The target is a thioredoxin-like fold domain-containing protein from unclassified candidate division NC10.

Target sequence: MTMVRVEVLTAPGCRKCEAAKALVVNTIARLRQEIPDLKVEVINLADHPEVAVQYRVMATPAIAINGVLAFYGTPKEADLRQRLLEVAR

Starting minibinder: EYRFEGYFIVPFRLDGKYVMIIGKGGDEVKFYIFSSDSPEEVKREILKEAEKNPELREAVEKLKFSKDYFWFFANSQ

Backbone model:
Amino acid sequence: MTMVRVEVLTAPGCRKCEAAKALVVNTIARLRQEIPDLKVEVINLADHPEVAVQYRVMATPAIAINGVLAFYGTPKEADLRQRLLEVAR
Amino acid sequence: EYRFEGYFIVPFRLDGKYVMIIGKGGDEVKFYIFSSDSPEEVKREILKEAEKNPELREAVEKLKFSKDYFWFFANSQ
């Protein structure tokens, strides 16, 4: 059983970051029964700048899955769903 | 963290290095991350990148970077 941890990386003044948060939350809700050990965090990189260095993030919004940067911007829901299911295997 | 005119700056220490993150707000936020063993080298790298990037150059000018530079690192974690 694999825990899946999703981090939504945000920053001050990021207008599209709320849409990215919403996409992730909605996608996770639909996957809860398929991936029961699935967690989400929203991380503001100005509050946690070590995370930006760790991931070498160049833009927000960004999405990391299990400590690995997976998407820049707001992905399509189908792409996010597919990636989460792949990681959960 | 310091914000001005749609930019933000986060100076901090990590693993014995001086680090500065500079970001520009917008639809998506773009970052510049600078890390070095000394504050002076961090400043030089920021100014070098500002030569290539008009928005970063504007941020550096508005911050009056040379006057307040050590203050940023004195207040970092």
């Amino acid at each position: 059983m694999t825990m899946v941890r999703v981090e939504v990386l945000t920053a001050p003044g990021c207008r599209k970051c709320e849409a990215a948060k919403a996409l992730v939350v909605n996608t996770i809700a639909r996957l809860r029964q398929e991936i029961p050990d699935l967690k989400v965090e929203v991380i503001n990189l100005a509050d946690h700048p070590e995370v930006a260095v760790q991931y070498r993030v160049m833009a927000t919004p960004a999405i990391a899955i299990n400590g690995v940067l997976a998407f820049y911007g707001t992905p399509k829901e189908a792409d996010l769903r597919q990636r989460l299911l792949e990681v959960a295997r | 963290e310091y914000r001005f005119e749609g930019y933000f700056i986060v100076p901090f220490r990590l693993d014995g290095k001086y680090v500065m993150i500079i970001g520009k707000g917008g639809d998506e936020v773009k970052f510049y991350i600078f890390s070095s063993d000394s504050p002076e080298e961090v400043k030089r790298e920021i100014l070098k990148e500002a030569e290539k990037n008009p928005e970063l150059r504007e941020a550096v000018e508005k911050l009056k970077f040379s006057k307040d530079y050590f203050w940023f690192f004195a207040n970092s974690q």

All structures and binding outcomes here are computed predictions, not experimental measurements.

The first candidate changes M to A at binder position 20, a strand site with no steady target contact. One would expect it to bind more weakly than the starting design, our initial incumbent. A20 makes no steady contact either, but binder F8 and F31 lose target A11, so the methionine may support the interface indirectly.

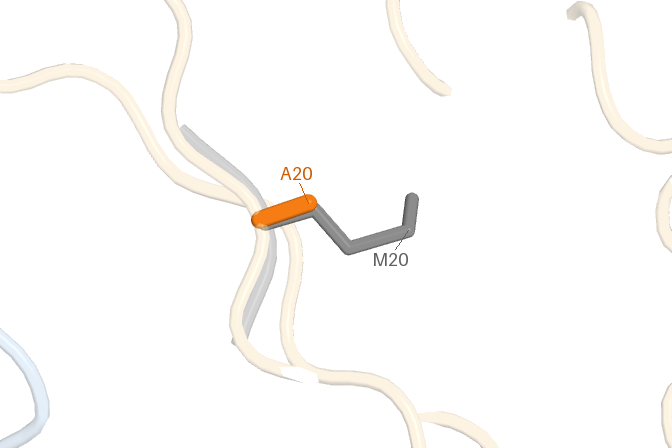
M to A at position 20, with the old side chain gray and the new orange; target residues, blue in other close-ups, are too distant to appear. In every panel, a dashed line is a polar contact in that particular model; the text counts only contacts that most of the models share.

Next come F to Y at position 31 and I to V at position 33. Loop residue F31 lies against target A11, L45 and V57 through T60, with a backbone hydrogen bond to M58, while strand residue I33 touches target A52 and V53. This candidate is predicted to underperform the incumbent badly. No reliable binding pose emerges. The added hydroxyl may suit the largely nonpolar site poorly, but neither replacement is tested alone.

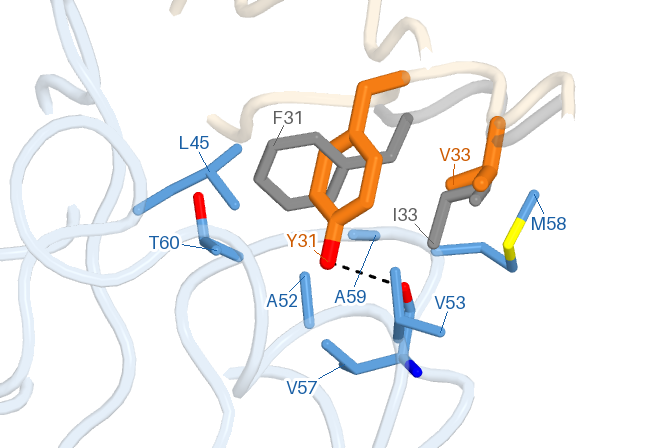
F to Y at position 31 and I to V at position 33, with target L45, A52, V53 and V57 through T60.

Another candidate combines E to Q at position 1, a loop residue touching target A46 near D47, with F to E at position 31. According to the prediction, it binds far worse than the incumbent. It cannot be placed with confidence, plausibly because burying a carboxylate in the ring's place is costly.

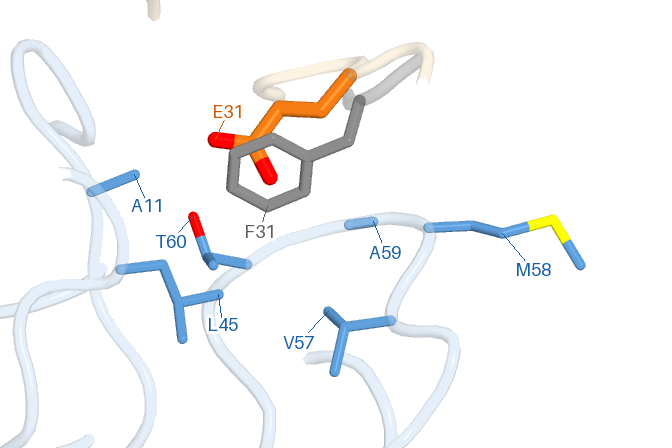
F to E at position 31, overlaid on the earlier pose, with target A11, L45 and V57 through T60.

Consider G to P at position 25, where the loop glycine only grazes target P12 and G13. Predicted binding is essentially unaffected, and the incumbent stays. Proline rests against target G13, apparently tolerated but adding little.

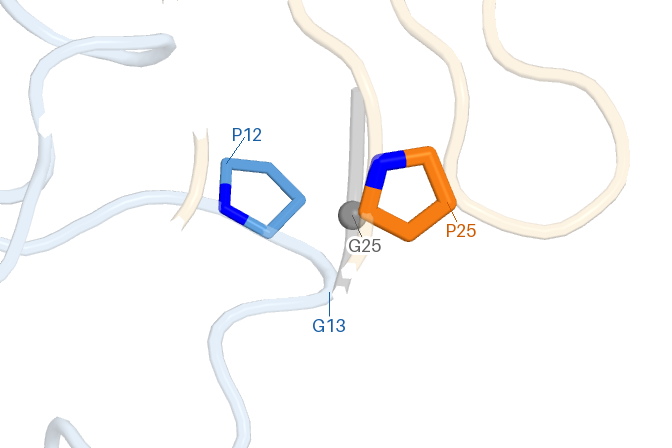
G to P at position 25, with target P12 and G13.

Changing F to R at position 31 alone removes the ring beside target L45 and V57. This is expected to weaken the complex greatly. No dependable pose results, suggesting that arginine's long chain cannot compensate for bringing a charge into nonpolar surroundings.

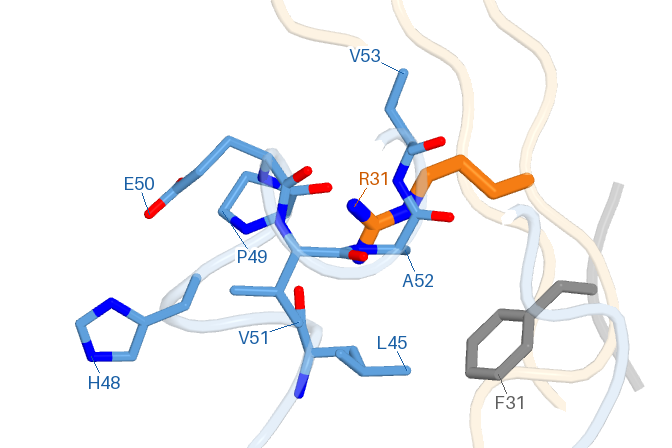
F to R at position 31, overlaid on the earlier pose, with target L45 and H48 through V53.

Now take L to Q at position 14, a strand residue touching target V53, together with F to N at position 31. One would expect much weaker binding than the incumbent's. The binding arrangement is uncertain. Both replacements trade hydrophobic side chains for polar amides, so either could contribute.

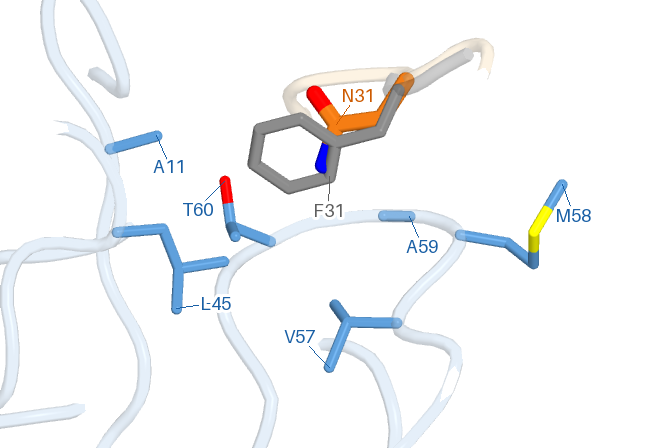
F to N at position 31, with target A11, L45 and V57 through T60.

The next candidate carries only E to Q at position 1, where the glutamate touches target A46 and sits near D47. It is predicted to outperform the incumbent and takes its place. Q1 just brushes target P12, A46 and D47, so the likely benefit is relief of repulsion between two acids. This also points to E31 as the liability in the earlier pairing.

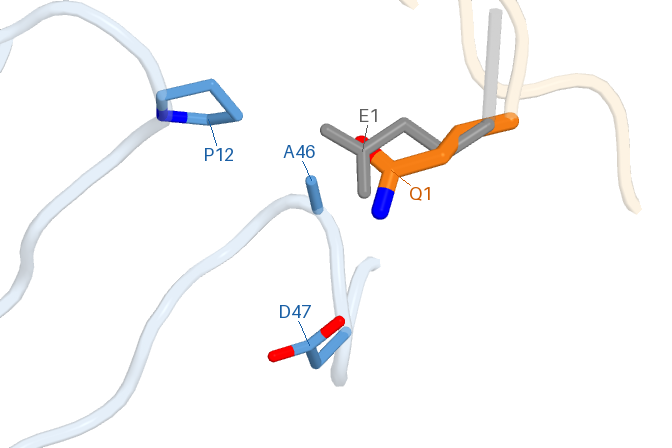
E to Q at position 1, with target P12, A46 and D47.

With Q1 retained, the replacements are I to M at position 21 and D to E at position 27. Strand residue I21 touches target P49, while loop residue D27 forms a salt bridge with target R15 and meets K16 through packing and a backbone hydrogen bond. According to the prediction, this candidate binds better, and both replacements carry forward. M21 reaches target L45 as well as P49, and E27 keeps the old interactions while adding packing against R15. Extra reach may help at either site, but the credit cannot be divided.

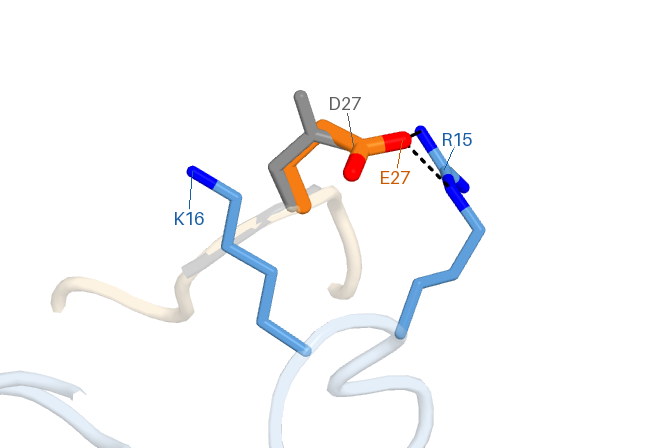
D to E at position 27, with target R15 and K16.

Here the replacement is G to Y at position 26, a loop glycine hydrogen-bonded to the backbones of target G13 and R15. Predicted binding is diminished. Y26 keeps only the R15 bond, and neighboring loop contacts rearrange. Glycine may permit a backbone shape that tyrosine adopts less easily.

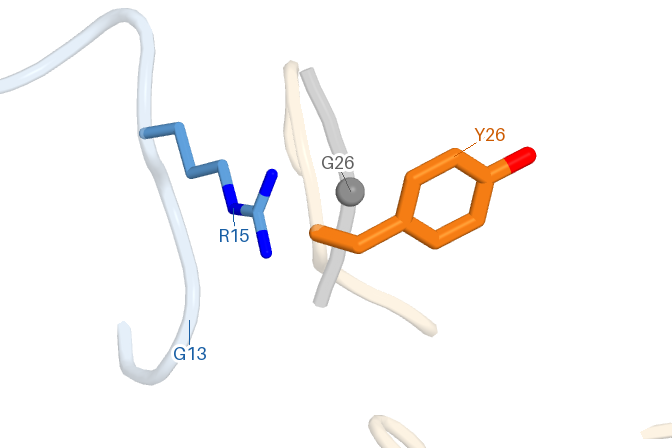
G to Y at position 26, with target G13 and R15.

Next, F to L at position 31 accompanies E to K at position 58. The incumbent's F31 touches target L45, A52, V57, M58 and A59, while its helical E58 has no steady target contact. The pair is expected to strengthen the complex, making this candidate the incumbent. L31 keeps target V57 and M58, including the backbone bond, and binder K58 remains without steady contact. The reduced contacts do not explain the gain, which could come from either replacement, but leucine does preserve the site's nonpolar character.

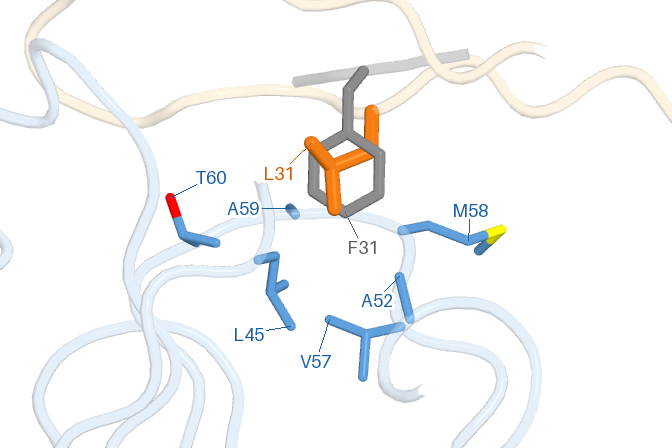
F to L at position 31, with target L45, A52 and V57 through T60.

Changing V to N at position 29 alters a loop residue that sits against target A11 and C14 and hydrogen-bonds to the T60 backbone. One would expect this candidate to bind far more weakly than the incumbent. N29 holds C14 and T60 but loses A11, and binder E27 loses its backbone bond to target K16. A polar amide probably fits this small hydrophobic site poorly.

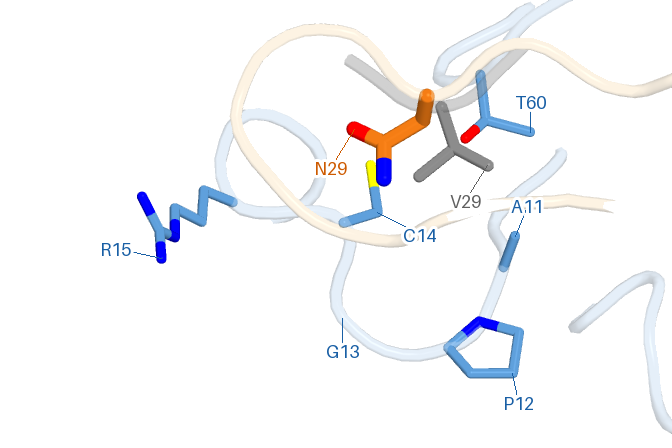
V to N at position 29, with target A11 through R15 and T60.

The following candidate changes F to Y at position 8, a strand residue covering target A11 and P12. It is predicted to underperform the incumbent by a wide margin. Y8 retains only P12, perhaps because accommodating the hydroxyl shifts the ring off A11.

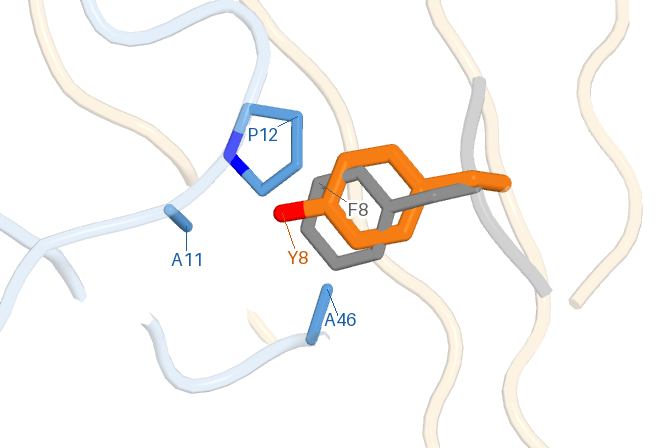
F to Y at position 8, with target A11, P12 and A46.

With F to I at position 8, that same ring over target A11 and P12 gives way to a branched side chain. The prediction has it binding worse than the incumbent. I8 also touches only P12, so it may lack the reach to cover both residues despite being hydrophobic.

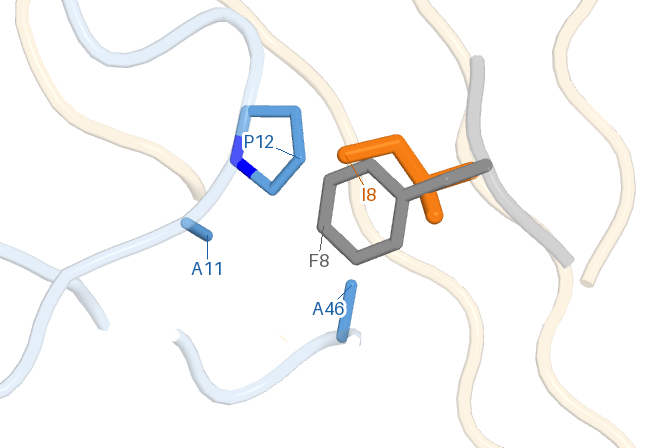
F to I at position 8, with target A11, P12 and A46.

Consider L to M at position 14, where leucine contacts target V53. Modelled binding is about the same, so leucine stays. M14 additionally reaches target E50 and Q54, but leaning on these polar residues may offer little.

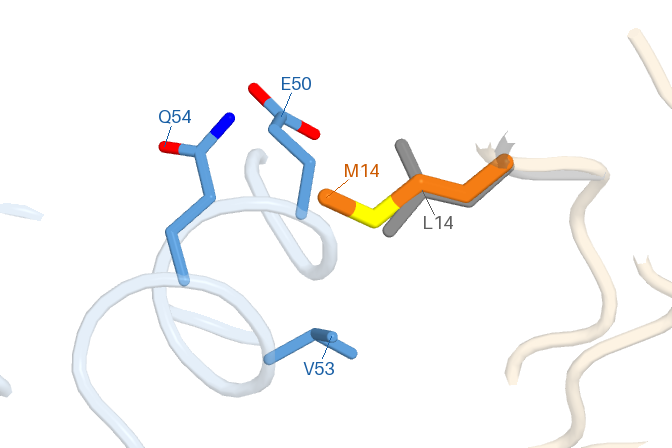
L to M at position 14, with target E50, V53 and Q54.

Changing V to F at position 29 enlarges the side chain beside target A11 and C14. This is expected to weaken the complex severely. F29 keeps valine's contacts and adds target G13, but binder G26 loses its backbone bonds to G13 and R15. The ring likely pushes that part of the loop away.

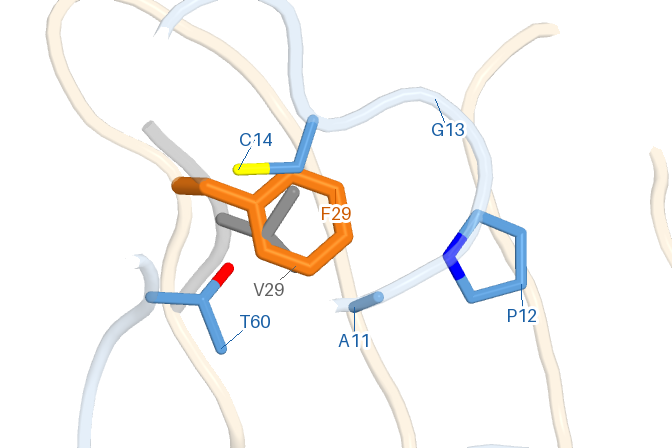
V to F at position 29, with target A11 through C14 and T60.

Now F to W at position 8, over target A11 and P12, is paired with F to R at position 65, a loop site without steady target contact. One would expect far weaker binding than the incumbent's. W8 adds target A46 and a hydrogen bond to the P12 backbone, while R65 makes no steady contact. Binder Q1 loses its bond to target A46, and binder E27 its packing against R15. The larger ring may shift the interface, or R65 may disturb the binder's fold.

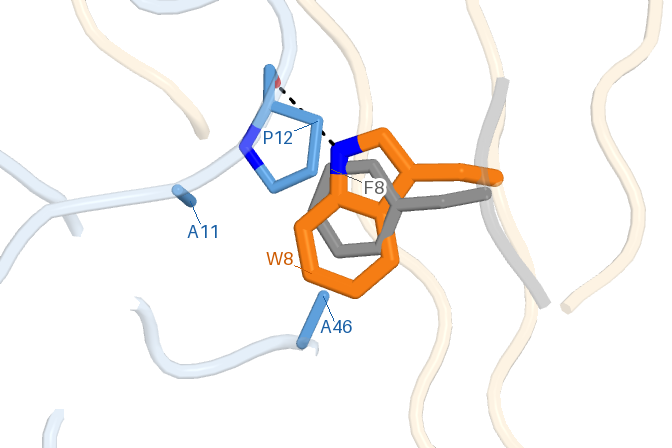
F to W at position 8, with target A11, P12 and A46.

Another candidate joins F to W at position 8 with F to W at position 73, a helix site lacking steady target contact. It is predicted to underperform the incumbent. W8 keeps target A11 and P12 and again bonds to the P12 backbone, while W73 gains no steady contact. Both pairings cast suspicion on W8, though neither isolates it.

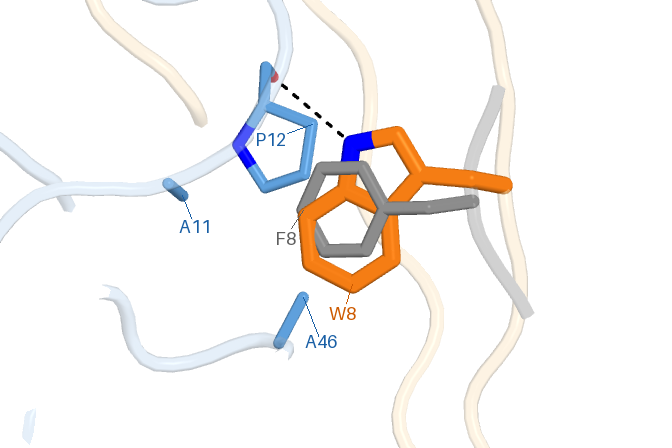
F to W at position 8 in this pairing, with target A11, P12 and A46.

The best design overall carries Q1, M21, E27, L31 and K58. It has a confidently modelled interface and is predicted to bind far better than the starting design.

Final sequence: QYRFEGYFIVPFRLDGKYVMMIGKGGEEVKLYIFSSDSPEEVKREILKEAEKNPELRKAVEKLKFSKDYFWFFANSQ

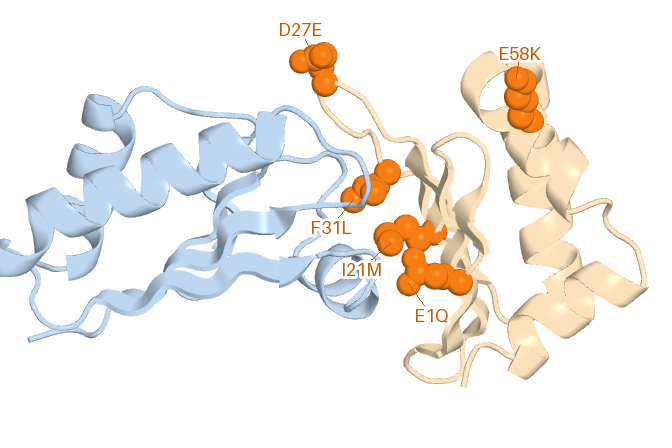
The final complex, with the target pale blue, the binder pale orange and side chains that differ from the start as orange spheres.

The predictions favor a binder that combines closely fitted nonpolar side chains with backbone hydrogen bonds. In the binder's loop, G26 bonds to target G13 and R15, E27 to target K16, V29 to target T60, and L31 to target M58. That loop does best with glycine at 26, an acid at 27 to meet target R15, a compact hydrophobe at 29, and leucine or phenylalanine at 31.

On the strands, the predictions favor phenylalanine at 8 over target A11 and P12. Binder V10, F12, L14, M21 and I33 cover the target patch formed by L45, A46, P49, A52 and V53, with methionine tolerated at 14. Near target D47, neutral glutamine at position 1 is preferred to glutamate. The replacements to avoid, on these predictions, are polar or charged groups at 31, an amide or a bulky ring at 29, tyrosine at 26, and tyrosine, isoleucine or probably tryptophan at 8.